A phenylalanine sits at the end of a strand in the Veg protein of Fructilactobacillus, its flat, oily ring right beside a proline. It belongs to a patch of strands and loops that serves here as the target for a nanobody. All structures and binding effects below are inferred by computation, and none has been observed in an experiment.

Target sequence: MNLPDIKSWIKGHLGSDIKVTEQAGRKRTNEYEGVLSEVFPAVFIVDLESNEQPAQASFTYSKILTEDIEVTFINKD

Starting nanobody: QVQLVESGGGLVQAGGSLRLSCAASGSISNIFMMGWYRQAPGKQRELVAAIFDDGEIDYADSVKGRFTISRDNAKNTVYLQMNSLKPGDTAVYYCNLKLLEIHLINAYWGQGTQVTVSS

Backbone model:
Amino acid sequence: MNLPDIKSWIKGHLGSDIKVTEQAGRKRTNEYEGVLSEVFPAVFIVDLESNEQPAQASFTYSKILTEDIEVTFINKD
Amino acid sequence: QVQLVESGGGLVQAGGSLRLSCAASGSISNIFMMGWYRQAPGKQRELVAAIFDDGEIDYADSVKGRFTISRDNAKNTVYLQMNSLKPGDTAVYYCNLKLLEIHLINAYWGQGTQVTVSS
Repeated sequence: MNLPDIKSWIKGHLGSDIKVTEQAGRKRTNEYEGVLSEVFPAVFIVDLESNEQPAQASFTYSKILTEDIEVTFINKD
Repeated sequence: QVQLVESGGGLVQAGGSLRLSCAASGSISNIFMMGWYRQAPGKQRELVAAIFDDGEIDYADSVKGRFTISRDNAKNTVYLQMNSLKPGDTAVYYCNLKLLEIHLINAYWGQGTQVTVSS
């Protein structure tokens, strides 16, 4: 996928449950789960689950292109 | 911690102008975004304008060409110049600050300032 295709794909899932897996070096990964709440020209925002107050995370579309992060949309069907 | 103080709201005739300010104070580092959201009665809160740490700006389609967001980095203050106001712009306007720590955002909100546009 090229960058415009990635942006269109992400925008098409606005409001969906999302998981982002990030490569953290030394074969480690970080995982972020929540709701895709906002899309901006260079980044998208995930509202993370929180027990106290909402936390958000930001990711760049280019990191999907370079495979530094992997995005999965979570559907119950 | 972090506090946001909005000012500049009020009552204005259609076609008029207002300038909103939002000053951030406290432990402020690594500002990712400052922006304005608005919420009219019975509606979902919506983005109005955002300015990012790289200088990129995003506007809602409904305000493009009429509103201008700007930022004074020395004062950690964001402004919204609202021109050609319409009754449909009536809402509580909220300042939003997003601080970035690695990938995690700490989001802070102002108390809201009422903007009322009469016809």

Numbering runs sequentially along each chain, not by an antibody scheme. Changes are always in the nanobody, and each variant is compared with the reference, the best design so far.

Problem: The starting design has no reliable docking pose, so its contacts are unknown. What follows from E to V at position 56 in CDR2, with H to M at 103 and L to M at 104 in CDR3?

Solution: The variant ranks lower and is dropped. It also lacks a reliable pose, so contacts cannot explain the difference.

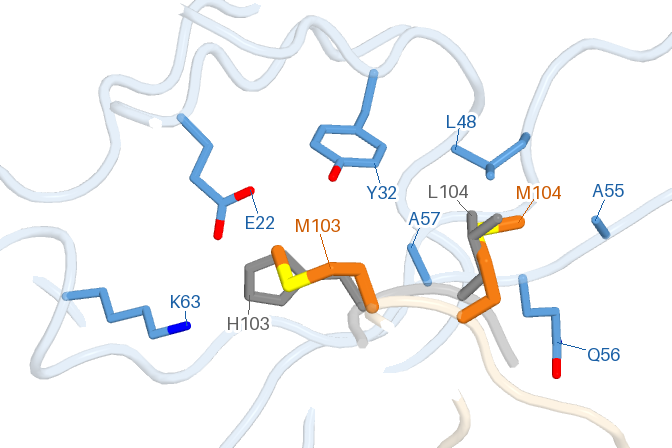
The methionine changes at 103 and 104 near target Y32 and Q56, with old side chains gray, new ones orange and target residues blue. In every panel, a dashed line is a polar contact in that particular model; only those that persist from model to model count as bonds in the text.

Problem: From the same start, what about D to I at position 58 in CDR2 and H to P at 103?

Solution: The pair is predicted to be advantageous and becomes the reference. A pose emerges, with I58 against target F40 and P41. P103 rests on target Y32 and F59 and forms a backbone hydrogen bond with target S58. Both new side chains are nonpolar, which plausibly suits these rings, but their contributions cannot be separated.

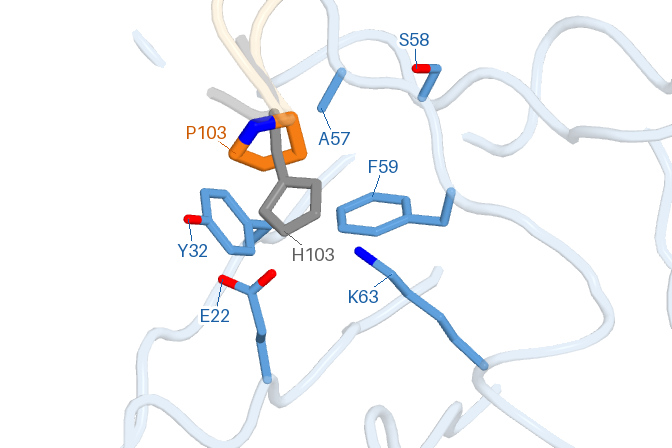
H to P at 103, with target Y32, S58 and F59.

Problem: In CDR3, L104 contacts target Y32 and P54, I105 lies along target Q56 to S58 with a backbone bond to Q56, and A107 grazes Q56. How do L to F at 104, I to Y at 105 and A to S at 107 fare?

Solution: They are predicted to be strongly damaging, and no dependable pose remains. Two added rings may crowd the loop against the strand.

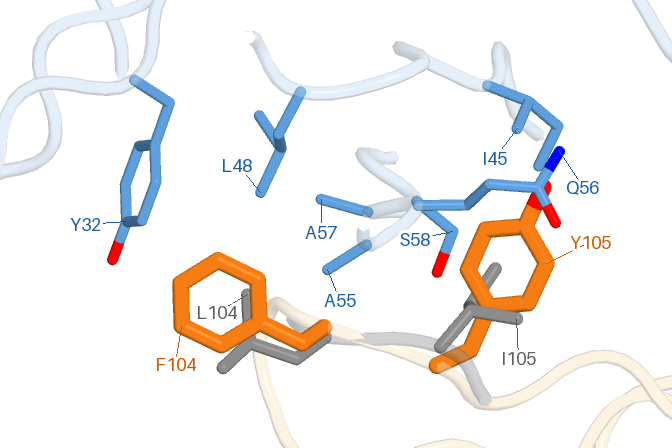
The changes at 104 and 105, near target Y32 and Q56 to S58.

Problem: In CDR2, F52 leans on target F40 and E56 on target P41. What happens with F to Y at position 52 and E to L at 56?

Solution: The variant ranks far lower, with no settled pose. The added hydroxyl may be unwelcome beside target F40, or the lost charge may matter.

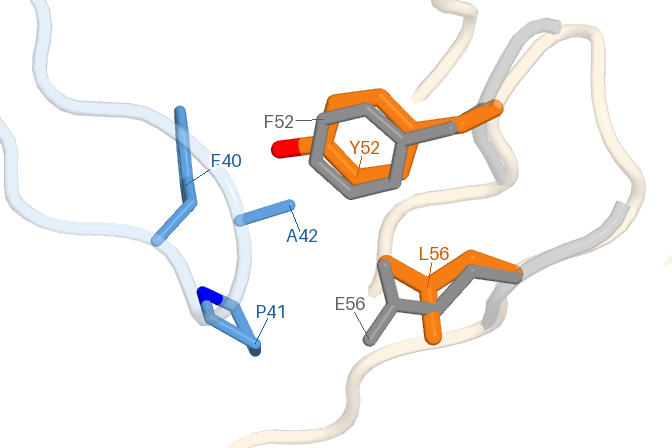
The changes at 52 and 56, overlaid on the earlier pose, by target F40 to A42.

Problem: N106 in CDR3 only brushes target Q53 and P54. What does N to Y at position 106 do?

Solution: This single change is predicted to be highly beneficial and is kept. The tyrosine packs against both residues, and backbone-mediated hydrogen bonds appear from I105 to target A55 and from A107 to target Q53. Aromatic rings pair well with proline, and this one probably steadies its neighbours too.

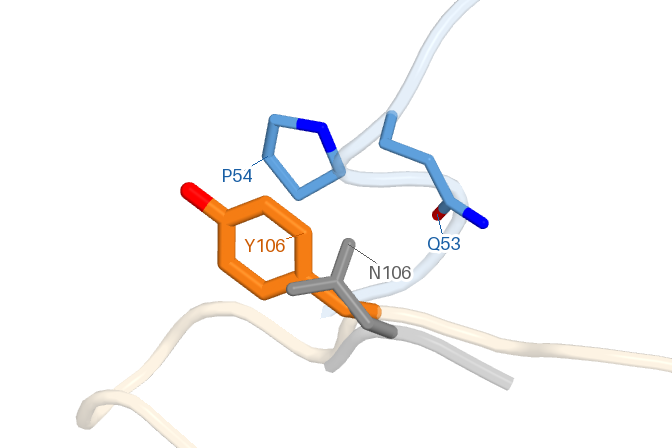
N to Y at 106, beside target Q53 and P54.

Problem: K98 in CDR3 makes a salt bridge with target E38 and a hydrogen bond to target Q56. How does K to R at position 98 compare?

Solution: It ranks much lower and is set aside. Arginine keeps both interactions and Y106 gains target A55, but the nanobody's F32 loses target V43, while P103 loses target Y32 and its backbone bond. The bulkier group may shift the loops in this setting.

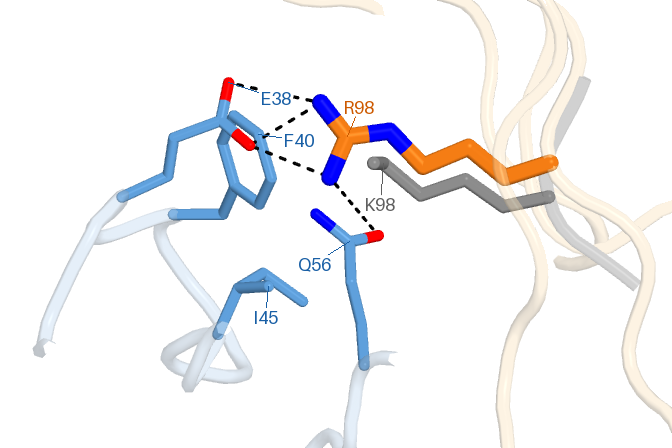
K to R at 98, with target E38 and Q56.

Problem: I105 now has backbone bonds to target A55 and Q56, and A107 bonds to target Q53. What if K to R at 98 comes with I to L at 105 and A to V at 107?

Solution: The trio is superior by the score, and all three changes carry forward. The hydrogen bonds and salt bridge persist, and V107 adds packing on target A55 and Q56. The nanobody's F32 gains target I45, although L105 loses target A57 and two framework packing contacts lapse. Since arginine alone ranks lower, the gain probably depends on one or both of its partners.

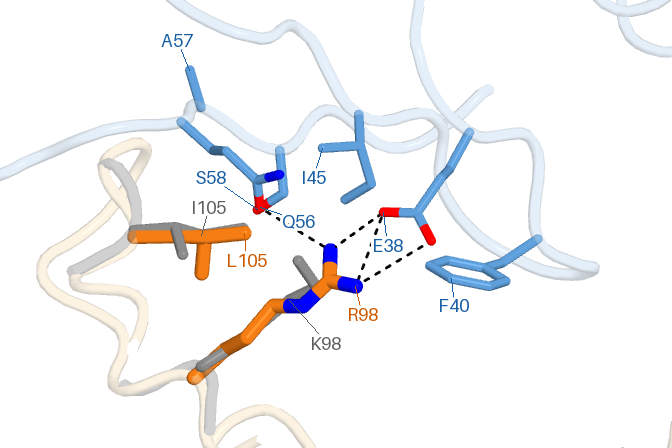
The changes at 98 and 105, with target E38 and Q56 to S58.

Problem: Y106 covers target Q53 and P54, while V107 bonds to Q53 and covers A55 and Q56. What comes of Y to S at 106 and V to S at 107?

Solution: The variant is far less likely to bind, by the model. S106 finds no lasting contact and S107 only skims target Q56. L104 loses its packing, and L105 its bond to target A55. Serines are probably too small to support this stretch.

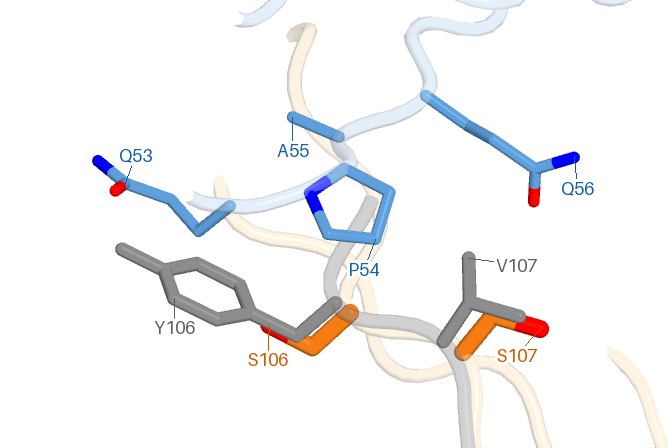
Serines at 106 and 107, along target Q53 to Q56.

Problem: At those same contacts, what about Y to N at 106 and V to N at 107?

Solution: This is predicted to be severely deleterious. N107 hydrogen bonds to target Q56, but N106 holds nothing, and L104 and L105 suffer the same losses. One polar bond apparently cannot replace the packing.

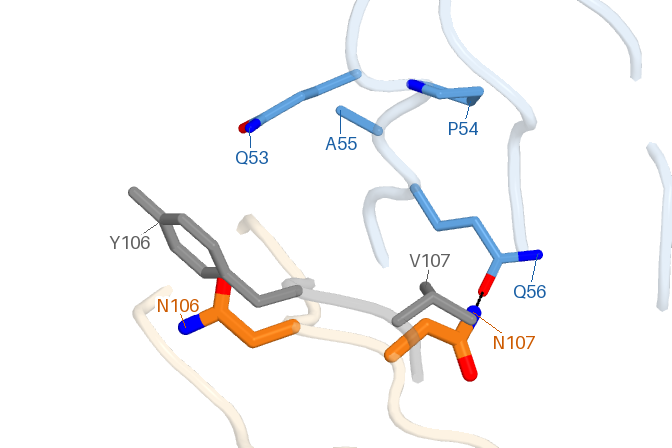
Asparagines at 106 and 107, along target Q53 to Q56.

Problem: The nanobody's F32, in CDR1, sits on target V43, I45 and S58, and its I58 on target F40 and P41. How do F to N at position 32 and I to Y at 58 perform?

Solution: The variant is far inferior by the score. N32 has no stable partner, Y58 keeps only target F40, and two CDR3 hydrogen bonds disappear, despite some new packing elsewhere. A small amide is probably a poor match for valine and isoleucine.

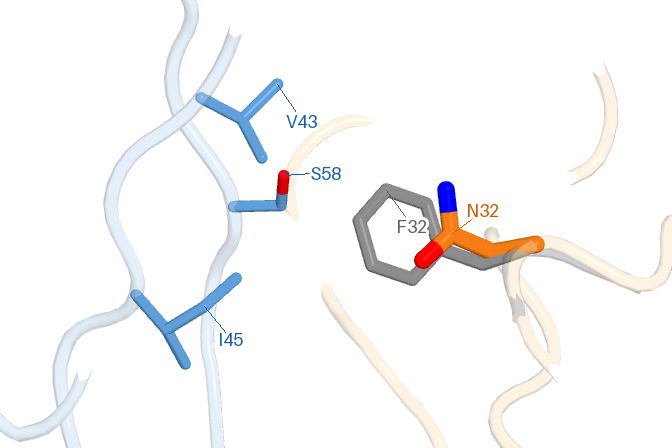
F to N at 32, with target V43, I45 and S58.

Problem: Back along target Q53 to Q56, what follows from Y to D at 106 and V to P at 107?

Solution: The pair ranks far lower, without a credible pose. Aspartate puts a charge where the ring was, and proline has no backbone NH to donate, so either could unsettle the loop.

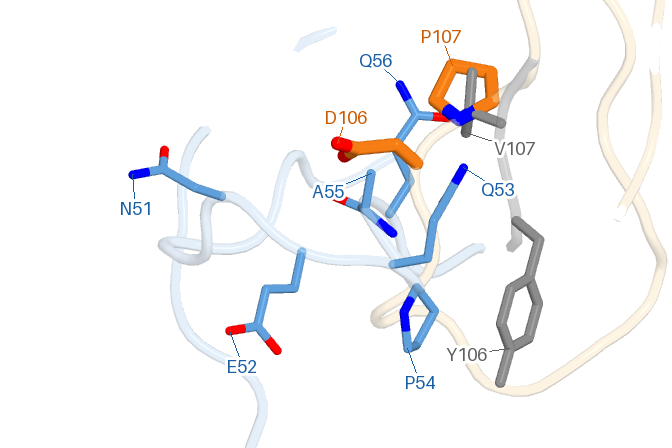
The changes at 106 and 107, overlaid on the earlier pose, by target Q53 to Q56.

Problem: Y106 lies on target Q53 and P54, and Y108 just reaches Q53. What about Y to F at 106 and Y to W at 108?

Solution: The pair is predicted to be neutral, and the reference stays. F106 keeps the packing and W108 remains peripheral, suggesting that the ring at 106 matters more than its hydroxyl.

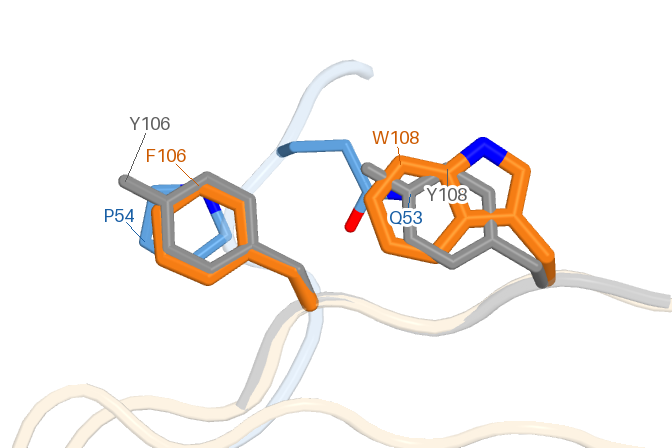
The changes at 106 and 108, beside target Q53 and P54.

Problem: In CDR3, L100 lightly touches target S58, and L104 nestles against target Y32 and P54. What do L to T at 100 and L to V at 104 bring?

Solution: They are predicted to be very damaging. T100 loses touch, V104 merely grazes target Q56 and A57, and positions 105 to 107 each shed a contact. Valine may be too short to reach leucine's partners.

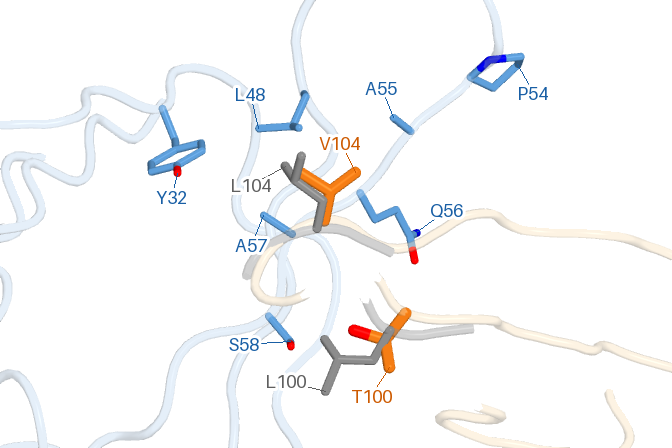
The changes at 100 and 104, near target Y32, P54 and S58.

Problem: With only the contact to target Q53 and P54 altered, how does Y to Q at position 106 fare?

Solution: It ranks far lower. Glutamine makes no persistent contact, L104 comes away, and L105 loses its bond to target A55. This isolates position 106, whose ring appears to anchor the surrounding loop.

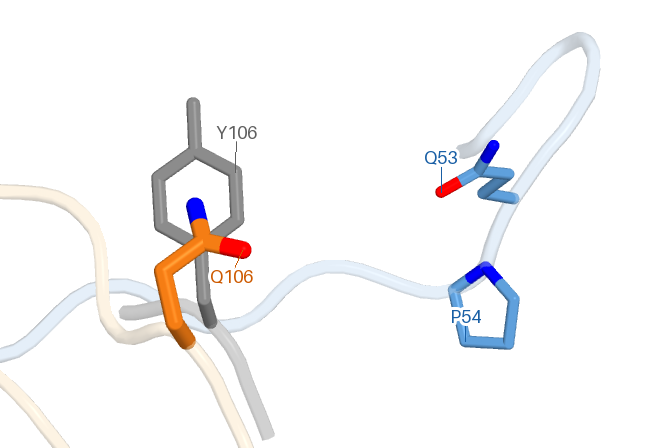
Y to Q at 106, beside target Q53 and P54.

Problem: F52 meets target F40, and L104 meets target Y32 and P54. What happens with F to T at 52 and L to T at 104?

Solution: Binding is much less likely, by the model, and the pose becomes uncertain. Shrinking two hydrophobic side chains probably removes too much packing.

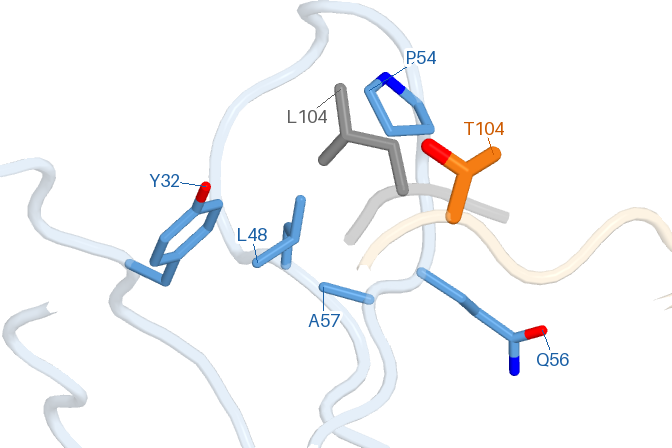
L to T at 104, near target Y32 and P54.

Problem: I58 contacts target F40 and P41, and Y106 target Q53 and P54. What about I to Y at 58 with Y to F at 106?

Solution: The variant ranks lower. F106 holds its contacts, but Y58 hardly reaches target F40, which M33 in CDR1 loses and framework L47 gains. Phenylalanine at 106 appears tolerated in the earlier pairing, so position 58 is the likelier cause.

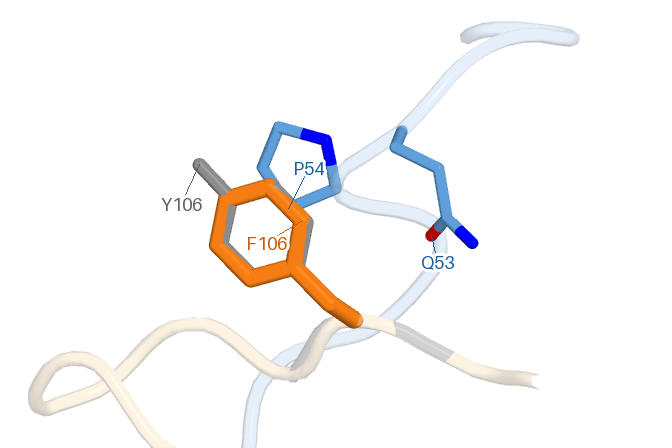
Y to F at 106, beside target Q53 and P54.

The best design overall is the seventh variant, which ranks far above the start and has a confidently predicted interface. It carries I58, R98, P103, L105, Y106 and V107.

Final nanobody: QVQLVESGGGLVQAGGSLRLSCAASGSISNIFMMGWYRQAPGKQRELVAAIFDDGEIIYADSVKGRFTISRDNAKNTVYLQMNSLKPGDTAVYYCNLRLLEIPLLYVYWGQGTQVTVSS

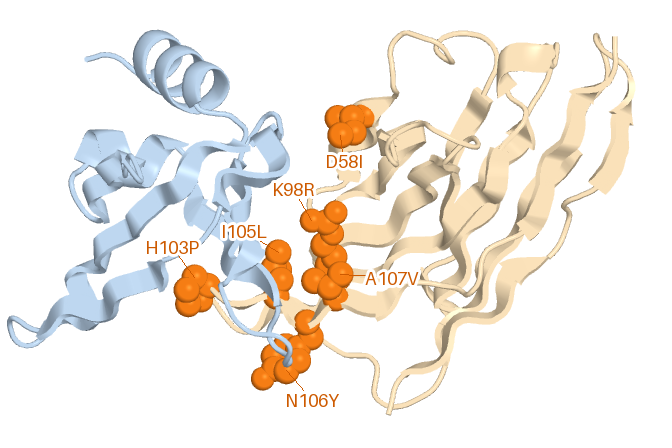
The final complex, target pale blue and nanobody pale orange, with side chains that differ from the start as orange spheres.

The predictions favor a CDR3 that hydrogen bonds along target Q53 to S58, supported by nonpolar side chains. The clearest preference is an aromatic ring at 106, over target Q53 and P54. Around it, the favored design has proline at 103, leucines at 104 and 105, and valine at 107.

Elsewhere, the nanobody's F32 covers target V43 and I45, while its M33, F52 and I58 gather around target F40. A positive charge at 98 pairs with target E38, which also bonds to framework Y37, though arginine ranks higher only alongside the changes at 105 and 107.

The predictions argue against small or polar replacements for the ring at 106. More tentatively, since these changes come in combinations, they disfavor tyrosine at 58 and replacing the nanobody's F32, F52 or L104.